# Fitting a minibinder to a Paenibacillus integrase

How does a small protein grip a surface that is part oily, part polar and part charged? This site, on a tyrosine-type recombinase/integrase from Paenibacillus, mixes leucine and valine with histidines, exposed backbone and basic side chains. Covering nonpolar surface releases water, but burying a polar group without a partner carries a cost.

The target sequence: MEEFRRFVAYDYGRLPELTKRHLSWYEDNRERDTAIVSLILGSGLRVNEVATLTLTDIDWDSKRVLVDRKGEKMQSVPFSIRSKLDLEEYMRIRNSRYQPLASETALFLTKGGKPMTKNAMQKMVNKYSHAYGKPLSVHKLRHTFGTQLYKTKKDLRLVQDILGHSDPKTTTLYTHIGNDEQNNAVDEMDSFE

The starting binder, 92 residues long: SRERMRRIEEEAEKETQRALKELLKGLELMKERGDSDEEQEEFFAAYNDVKVALQDVDPDDPEDSEEQFERNVEQYRRFVRRFRRAYRRVMQ

The predicted pose of the binder on its target:
């Protein structure tokens, strides 16, 4: 999936069939779209969790995000070094390019300075996936995160903890993994890219 | 209706709980008989499709229409059937 991330970040804008209008739109949103894709691939977050992230939900030093998981308290979820770098590129231009109101706390914005919806993110992934030549989806990005994490550590607990549970009974089947171990696993997984 | 959709979500959660127990049992057997890492990863991947799809089965998502909920349920059920086939092959 690193190839798909690079396609969104760089290669899409080189396609000879892009109209000037489509290229301009791409260049305006490239950093945002790359950060969204990179974050899903590096953390396994649900697309609705990504869409509802605020600026204060990110802990840049620990590389973790705070999300509200259904039936649960807020959960801290790790993201990879690559996701951090791509998020930082987006943050560099978020205010100047999208011009949100000072009161706007949503992390990911549309060109009107408003929060980007879950459905808009899904449409964005579908657009790039068709151009890439594989019908990818947010499901496949999250599936890739889980399978790559499992390949790296061979530890079901890590995958279950990071992807989250909707059922408290499943949670009691094993001991939760500590935050540092989670972060190390996510970074180890991503280092082969 | 919402009541029907909540019942569907509850059934899916129970089904995924069963799938997790089957995954654990199958992985234990595969390790004992010396199945390759690739075979174990493919079996896990089948379960992981179920797990990821379940999280989209959400009757309370304000952005999902009833039609989108039904499509998410259909995708979930397809992945469950694929996992069931994988589990049967592992256990034979």
């Amino acid at each position: 999936m690193e190839e798909f991330r690079r396609f969104v970040a760089y290669d899409y804008g080189r396609l000879p069939e892009l109209t000037k209008r489509h290229l301009s739109w791409y260049e305006d949103n490239r950093e945002r779209d790359t950060a969204i894709v990179s974050l899903i691939l590096g953390s396994g977050l649900r697309v609705n969790e990504v869409a509802t992230l605020t600026l204060t939900d990110i802990d840049w030093d620990s590389k973790r995000v705070l999300v509200d998981r259904k039936g649960e308290k807020m959960q801290s979820v790790p993201f990879s070094i690559r996701s951090k770098l791509d998020l930082e590129e987006y943050m560099r231009i978020r205010n100047s390019r999208y011009q949100p109101l000072a009161s706007e706390t949503a992390l990911f914005l549309t060109k009107g300075g408003k929060p980007m919806t879950k459905n808009a993110m899904q449409k964005m992934v579908n657009k790039y996936s068709h151009a890439y030549g594989k019908p990818l989806s947010v499901h496949k990005l999250r599936h890739t995160f889980g399978t790559q994490l499992y390949k790296t550590k061979k530890d079901l607990r890590l995958v279950q903890d990071i992807l989250g549970h909707s059922d408290p009974k499943t949670t009691t089947l094993y001991t939760h993994i500590g935050n540092d171990e989670q972060n190390n696993a996510v970074d180890e997984m991503d280092s082969f890219e | 209706s919402r009541e029907r959709m909540r019942r569907i979500e509850e059934e899916a959660e129970k089904e995924t709980q069963r799938a997790l127990k089957e995954l654990l049992k199958g992985l234990e057997l595969m390790k004992e008989r010396g199945d390759s890492d690739e075979e174990q990863e493919e079996f896990f991947a089948a379960y992981n499709d179920v797990k990821v799809a379940l999280q989209d089965v959400d009757p309370d998502d304000p952005e999902d229409s009833e039609e989108q909920f039904e499509r998410n349920v259909e995708q979930y059920r397809r992945f469950v059937r694929r996992f069931r086939r994988a589990y049967r092959r592992v256990m034979q």

All structures and outcomes here are model predictions, not laboratory measurements. Each candidate carries mutations in the binder and is compared with the reference, the best design so far.

1. What does a positive charge do at position 23 in helix 1? With p.Leu23Arg, the binder is predicted to bind far more weakly. Leu23 rests against target Leu156, whereas the arginine version has no reliable placement. A charged group is probably a poor partner for that nonpolar surface.

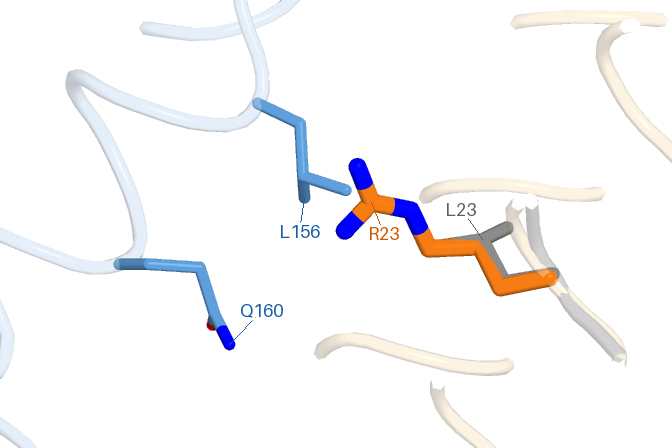
p.Leu23Arg overlaid on the reference pose near target Leu156 and Gln160, with the old side chain gray, the new one orange and target residues blue. Each close-up shows one of several predicted models, with close polar atoms joined by dashes; the description keeps to bonds found in a majority of the models.

2. How does a ring compare with lysine at position 51 in helix 2? p.Lys51Phe is predicted to bind more tightly and becomes the reference. Lysine hydrogen-bonds to the backbone of target Gly164; phenylalanine instead lies against Leu163 and His165. The new packing seems to outweigh that bond and losses elsewhere, including binder Asp58's salt bridge to target Lys70.

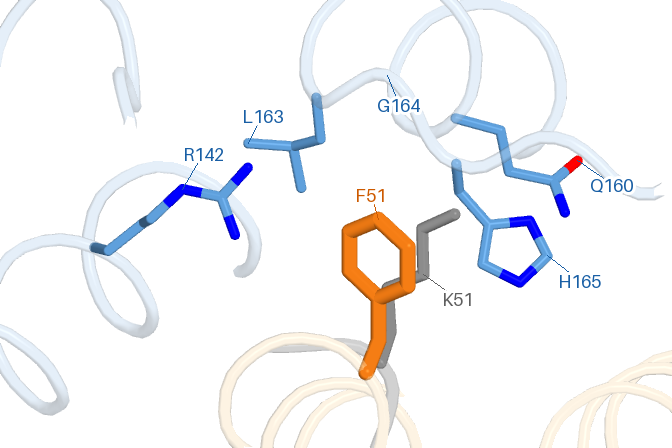
p.Lys51Phe among target Arg142, Gln160, Leu163, Gly164 and His165.

3. What happens when p.Leu27Tyr, p.Phe51Gly, p.Glu63Ala and p.Phe79Tyr come together? The calculation strongly disfavors them and finds no dependable complex. Glycine removes the ring against target Leu163, and alanine removes the loop carboxylate that hydrogen-bonds to target Lys118 and Asn119. Leu27 only grazes the target, while Phe79 meets its His139. No single mutation can be blamed.

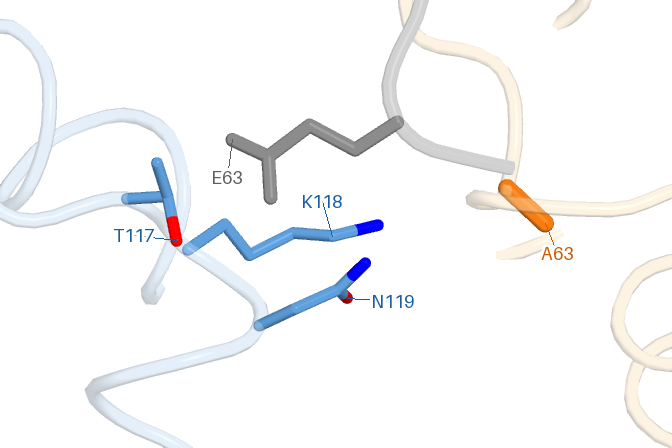
p.Glu63Ala superimposed on the reference pose beside target Thr117, Lys118 and Asn119.

4. What does p.Phe79Tyr do alone? The predicted binding is essentially unchanged, and the reference stays. Either ring reaches from helix 3 to target His139, and the hydroxyl finds no new target partner. This mutation is therefore unlikely to explain the previous result by itself.

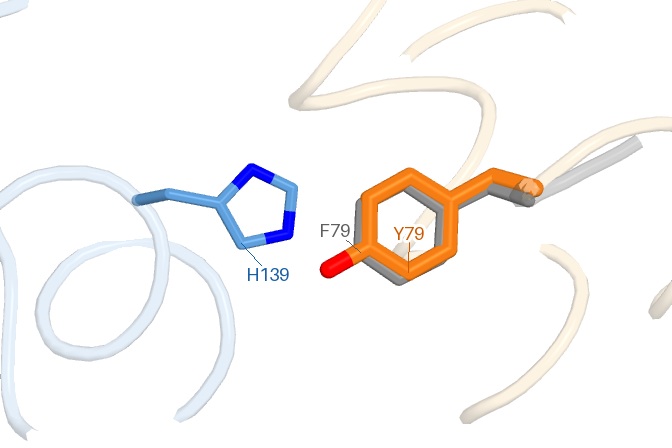
p.Phe79Tyr next to target His139.

5. How do p.Leu24Ala, p.Glu41Asp, p.Asn48Arg and p.Glu63Leu fare as a set? The modelled interface deteriorates sharply, leaving no trustworthy arrangement. The set shortens the side chains that meet target Leu156 and Lys154, places a bulky charge where Asn48 meets target His143, and makes the loop glutamate nonpolar. Any of these could contribute.

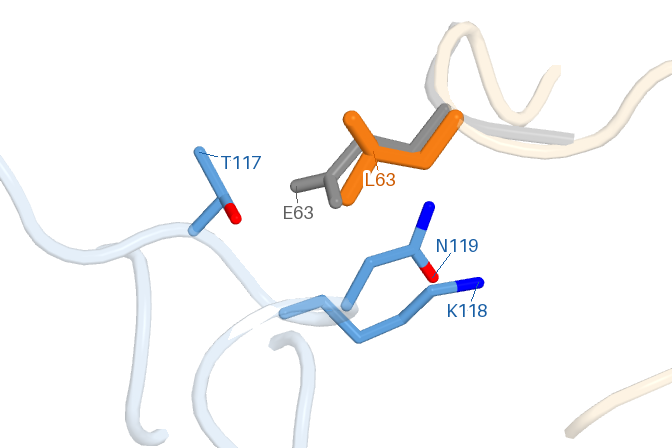
p.Glu63Leu mapped onto the reference pose by target Thr117, Lys118 and Asn119.

6. What does an acid do at position 52 in helix 2? p.Val52Asp is expected to hurt. Valine packs against target His139 and Arg142. Aspartate forms a salt bridge with the arginine but leaves the histidine, which also loses its contacts with binder Asp49 and Phe79. The charge pair apparently cannot repay the disruption around His139.

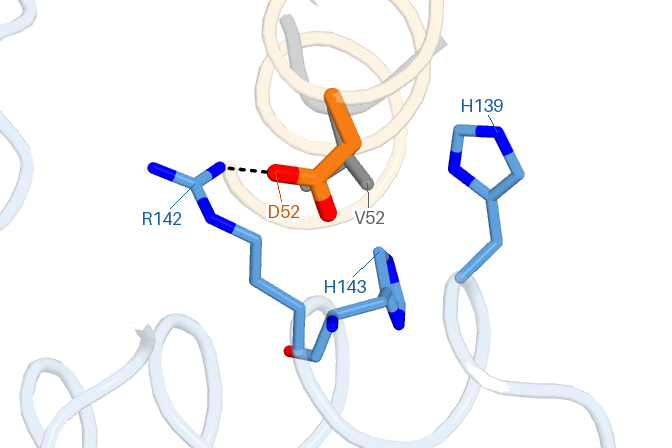
p.Val52Asp with target His139, Arg142 and His143.

7. And threonine at position 49, one turn away? The calculation disfavors p.Asp49Thr. Aspartate hydrogen-bonds to target His139 and His143 and packs against the latter; threonine keeps only the bond to His143. Binder Asp56 picks up His139, while Phe79 loses it. A carboxylate seems better suited to spanning these histidines.

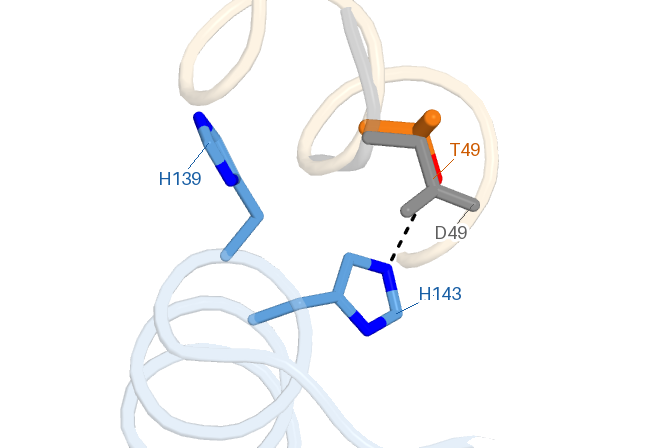
p.Asp49Thr facing target His139 and His143.

8. How does a small polar residue fare at position 44 in helix 2? Predicted binding becomes much weaker with p.Phe44Ser. Phenylalanine sits against target Thr147, Tyr150, Leu156 and Val159, and the serine version cannot be placed with confidence. Serine probably leaves this largely hydrophobic patch poorly covered.

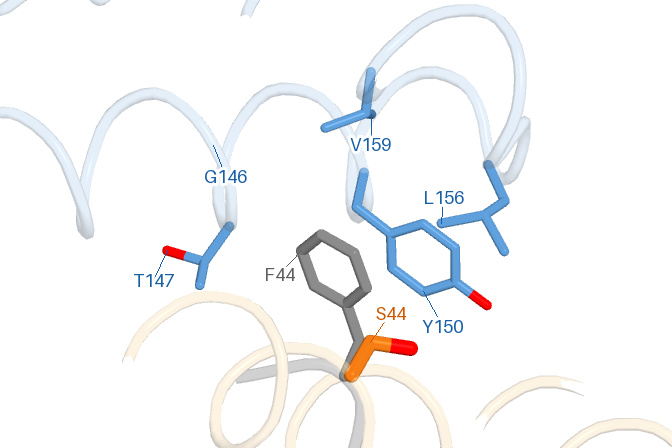
p.Phe44Ser overlaid on the reference pose among target Gly146, Thr147, Tyr150, Leu156 and Val159.

9. What follows from exchanging an amide for a hydrocarbon at position 48? With p.Asn48Leu, the modelled interface improves greatly, making this the new reference. Asparagine touches target His143 and hydrogen-bonds to its backbone. Leucine gives up the bond but spreads across His143, Gly146 and Thr147, and binder Phe51 gains contact with target Gln160. Glycine has no side chain, so it plausibly leaves a hollow in the target helix that leucine fills well.

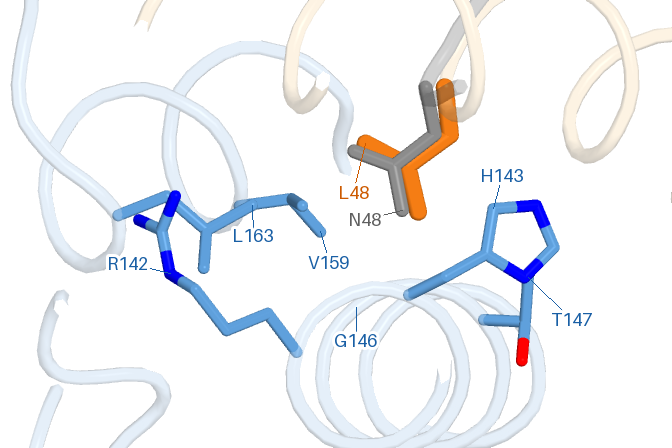
p.Asn48Leu surrounded by target Arg142, His143, Gly146, Thr147, Val159 and Leu163.

10. How does p.Phe79Tyr behave now that Leu48 is present? The calculation again sees no real difference, so Phe79 stays. Tyrosine meets target His139 as phenylalanine does, suggesting that the hydroxyl matters little in either background.

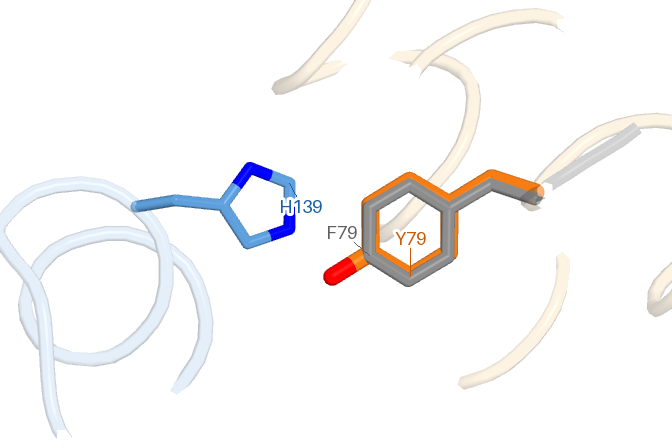
p.Phe79Tyr alongside target His139.

11. What about a long, charged side chain at position 44? p.Phe44Lys is heavily disfavored by the calculation, and no convincing complex emerges. Lysine has a hydrocarbon stem, but it brings a charge to the spot where the ring covers target Tyr150, Leu156 and Val159. Burying that charge, with target Lys154 nearby, is probably costly.

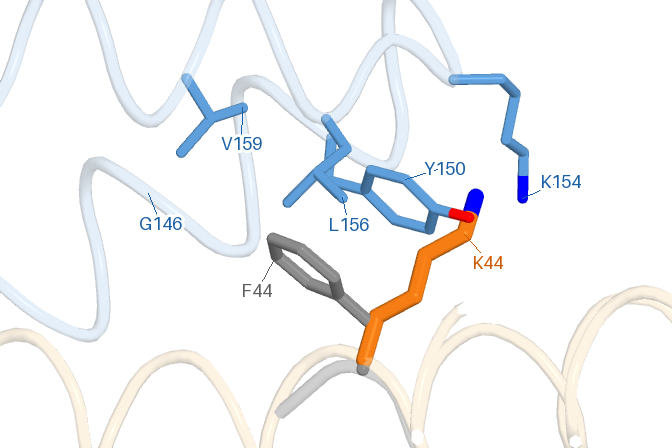
p.Phe44Lys superimposed on the reference pose near target Gly146, Tyr150, Lys154, Leu156 and Val159.

12. What is the joint effect of p.Leu23Phe, p.Ala45Tyr, p.Leu48Thr and p.Glu63Asp? They are expected to hurt badly, and the binder's position becomes uncertain. Larger rings replace the leucine at target Leu156 and the alanine at His143, while the side chains facing target Gly146 and Asn119 shrink. Crowding and lost contact are both plausible, but cannot be separated.

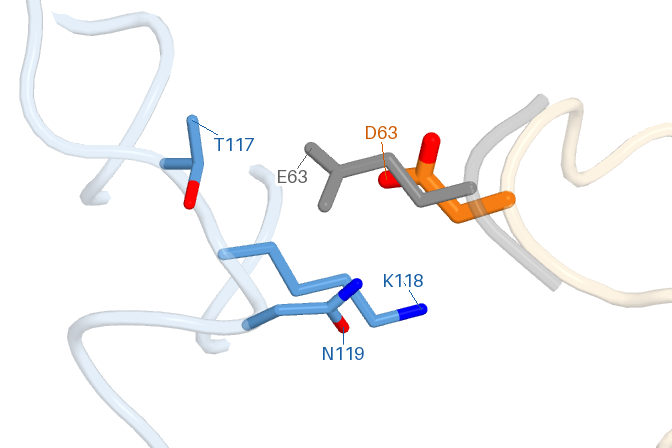
p.Glu63Asp beside target Thr117, Lys118 and Asn119.

13. Where do p.Leu24Arg, p.Val52Leu, p.Val57Ile and p.Glu74Arg lead? This candidate is predicted to bind more tightly, and all four mutations enter the reference. Leu52 keeps valine's contacts with target His139 and Arg142 and also reaches His143. Arg24 only brushes target Leu156, where leucine had packed, and positions 57 and 74 make no lasting target contact before or after. Leu52 is a plausible contributor, but no candidate isolates it.

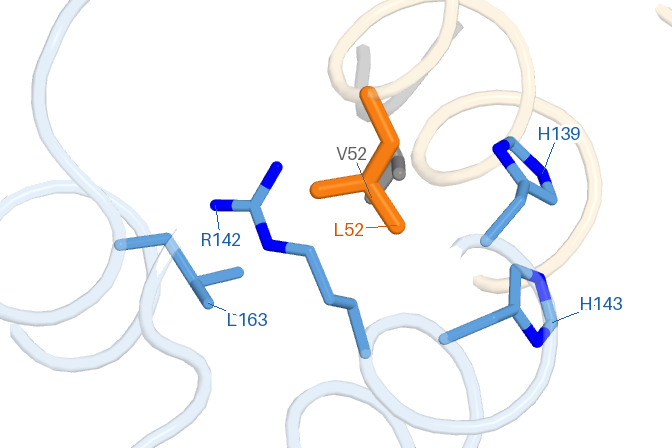
p.Val52Leu among target His139, Arg142, His143 and Leu163.

14. How does the interface respond to p.Ala45Lys, p.Asp49Asn, p.Glu63Asp and p.Phe79Glu? In the model, it deteriorates markedly. Lys45 touches target Thr147, but the backbone bond from position 45 to His143 disappears. Asn49 and Glu79 both lose target His139, and the shorter Asp63 merely touches target Lys118, without glutamate's hydrogen bonds. Binder Gln17 and Tyr47 also lose their bonds to target Asp167 and Gln160, though Tyr47 finds His165. The damage may well be shared.

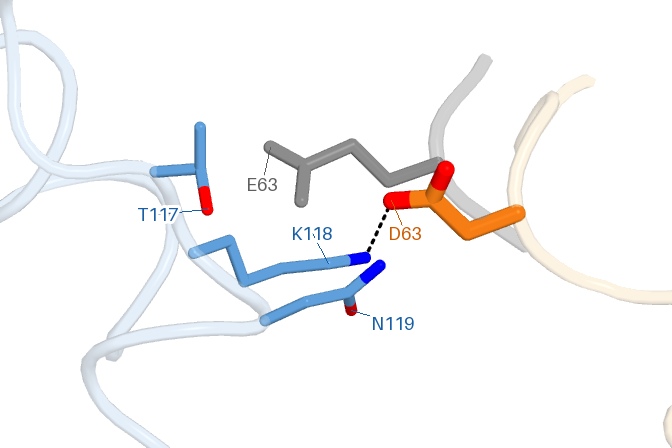
p.Glu63Asp near target Thr117, Lys118 and Asn119.

15. How does a small hydrophobic residue do at position 44? p.Phe44Val leaves predicted binding about level, so Phe44 is retained. Valine keeps target Tyr150 but no longer reaches Leu156 or Val159, while binder Leu52 gains target Leu163. Alongside serine and lysine, this suggests that nonpolar character matters more here than a ring, although those were tried in earlier references.

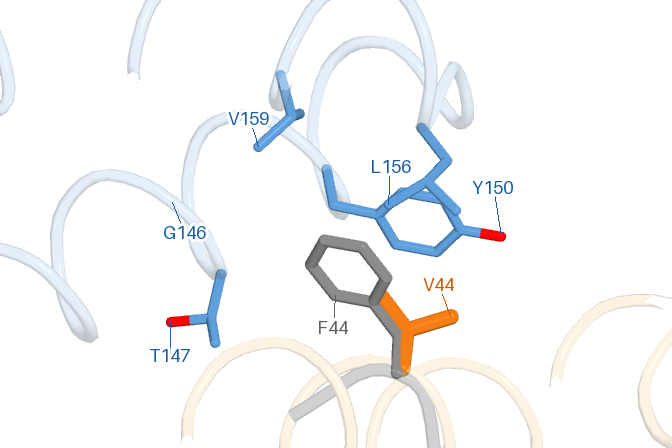
p.Phe44Val with target Gly146, Thr147, Tyr150, Leu156 and Val159.

16. What does tyrosine do at position 20 in helix 1? The calculation rates p.Leu20Tyr about equal to the reference, which stays. Leucine now only skims target Leu156 and Gln160, whereas tyrosine packs against Gln160 and hydrogen-bonds to target Tyr174. The contacts do not explain why this brings no gain.

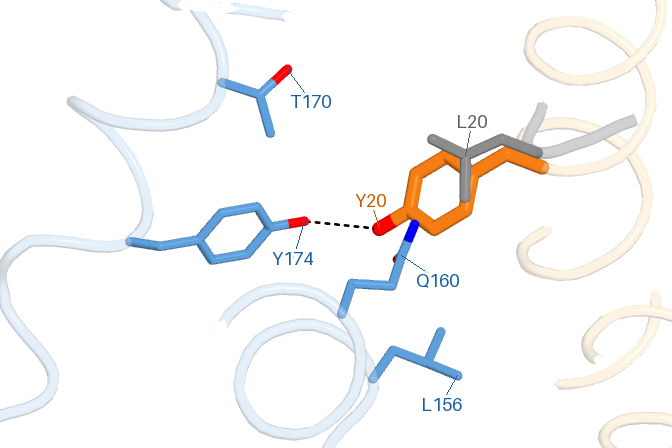
p.Leu20Tyr near target Leu156, Gln160, Thr170 and Tyr174.

17. How does a hydrocarbon compare with the amide at position 55 in helix 2? With p.Gln55Val, predicted binding is weaker. Both residues touch target Arg46, but only glutamine hydrogen-bonds to Arg142 and the backbone of Leu163 and Gly164. Unlike leucine at position 48, valine adds no packing in exchange for the bonds it surrenders, which probably explains the decline.

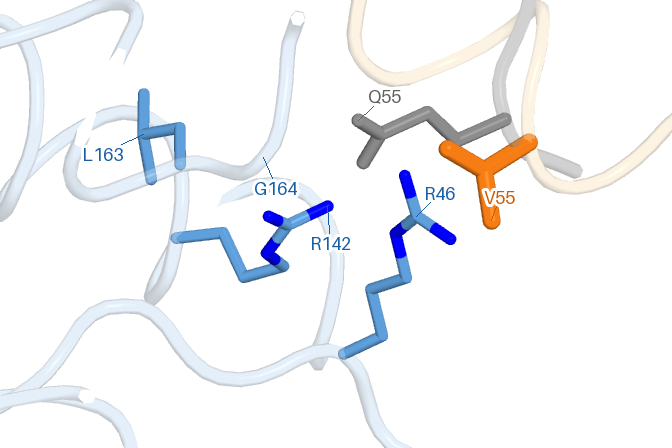
p.Gln55Val among target Arg46, Arg142, Leu163 and Gly164.

18. What happens when a loop acid becomes aromatic? p.Asp61Tyr is roughly neutral in the calculation and is not kept. The salt bridge to target Lys118 gives way to packing against that lysine and the target's own Asn48, while binder Glu63 loses some of its hold on target Lys118 and Asn119. Gains and losses seem to cancel.

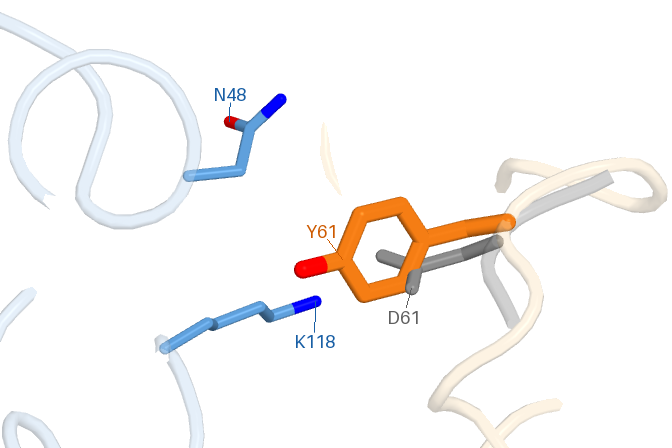
p.Asp61Tyr beside target Asn48 and Lys118.

The best design overall is candidate 13, which carries p.Leu24Arg, p.Asn48Leu, p.Lys51Phe, p.Val52Leu, p.Val57Ile and p.Glu74Arg. It is predicted to bind far more tightly than the starting binder, with a confidently modelled interface.

Its sequence: SRERMRRIEEEAEKETQRALKELRKGLELMKERGDSDEEQEEFFAAYLDVFLALQDIDPDDPEDSEEQFERNVRQYRRFVRRFRRAYRRVMQ

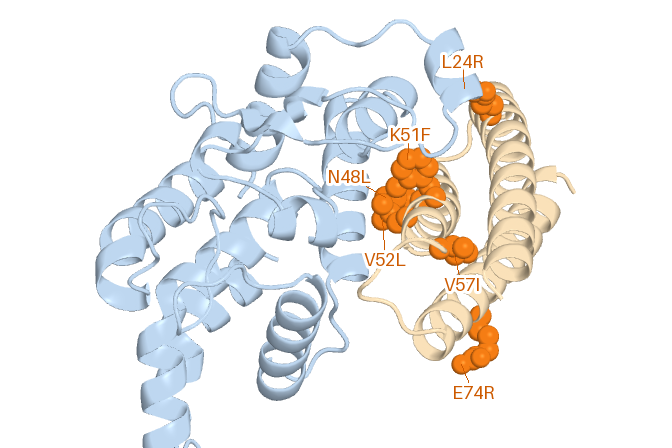
The whole final complex, with the target pale blue, the binder pale orange and side chains that differ from the start as orange spheres.

For this target, the predictions favor an interface carried by a largely nonpolar face of binder helix 2. That means leucine at 48 over target His143, Gly146 and Thr147, phenylalanine at 51 against Leu163, and a hydrophobic residue at 44 by Tyr150. Position 52 suits an aliphatic side chain against target His139 and Arg142, and Leu23 adds cover for target Leu156 from helix 1.

The predictions also favor keeping well-matched polar groups: binder Asp49 for the target histidines, and Gln55 for target Arg142 and the nearby backbone. Binder Glu41 and Glu63 are reasonable to retain, though neither is mutated alone. Positions 20, 61 and 79 tolerate tyrosine without predicted benefit. The changes to avoid are arginine at 23, serine or lysine at 44, aspartate at 52 despite its salt bridge, and shedding hydrogen bonds at 49 or 55 without gaining packing in return.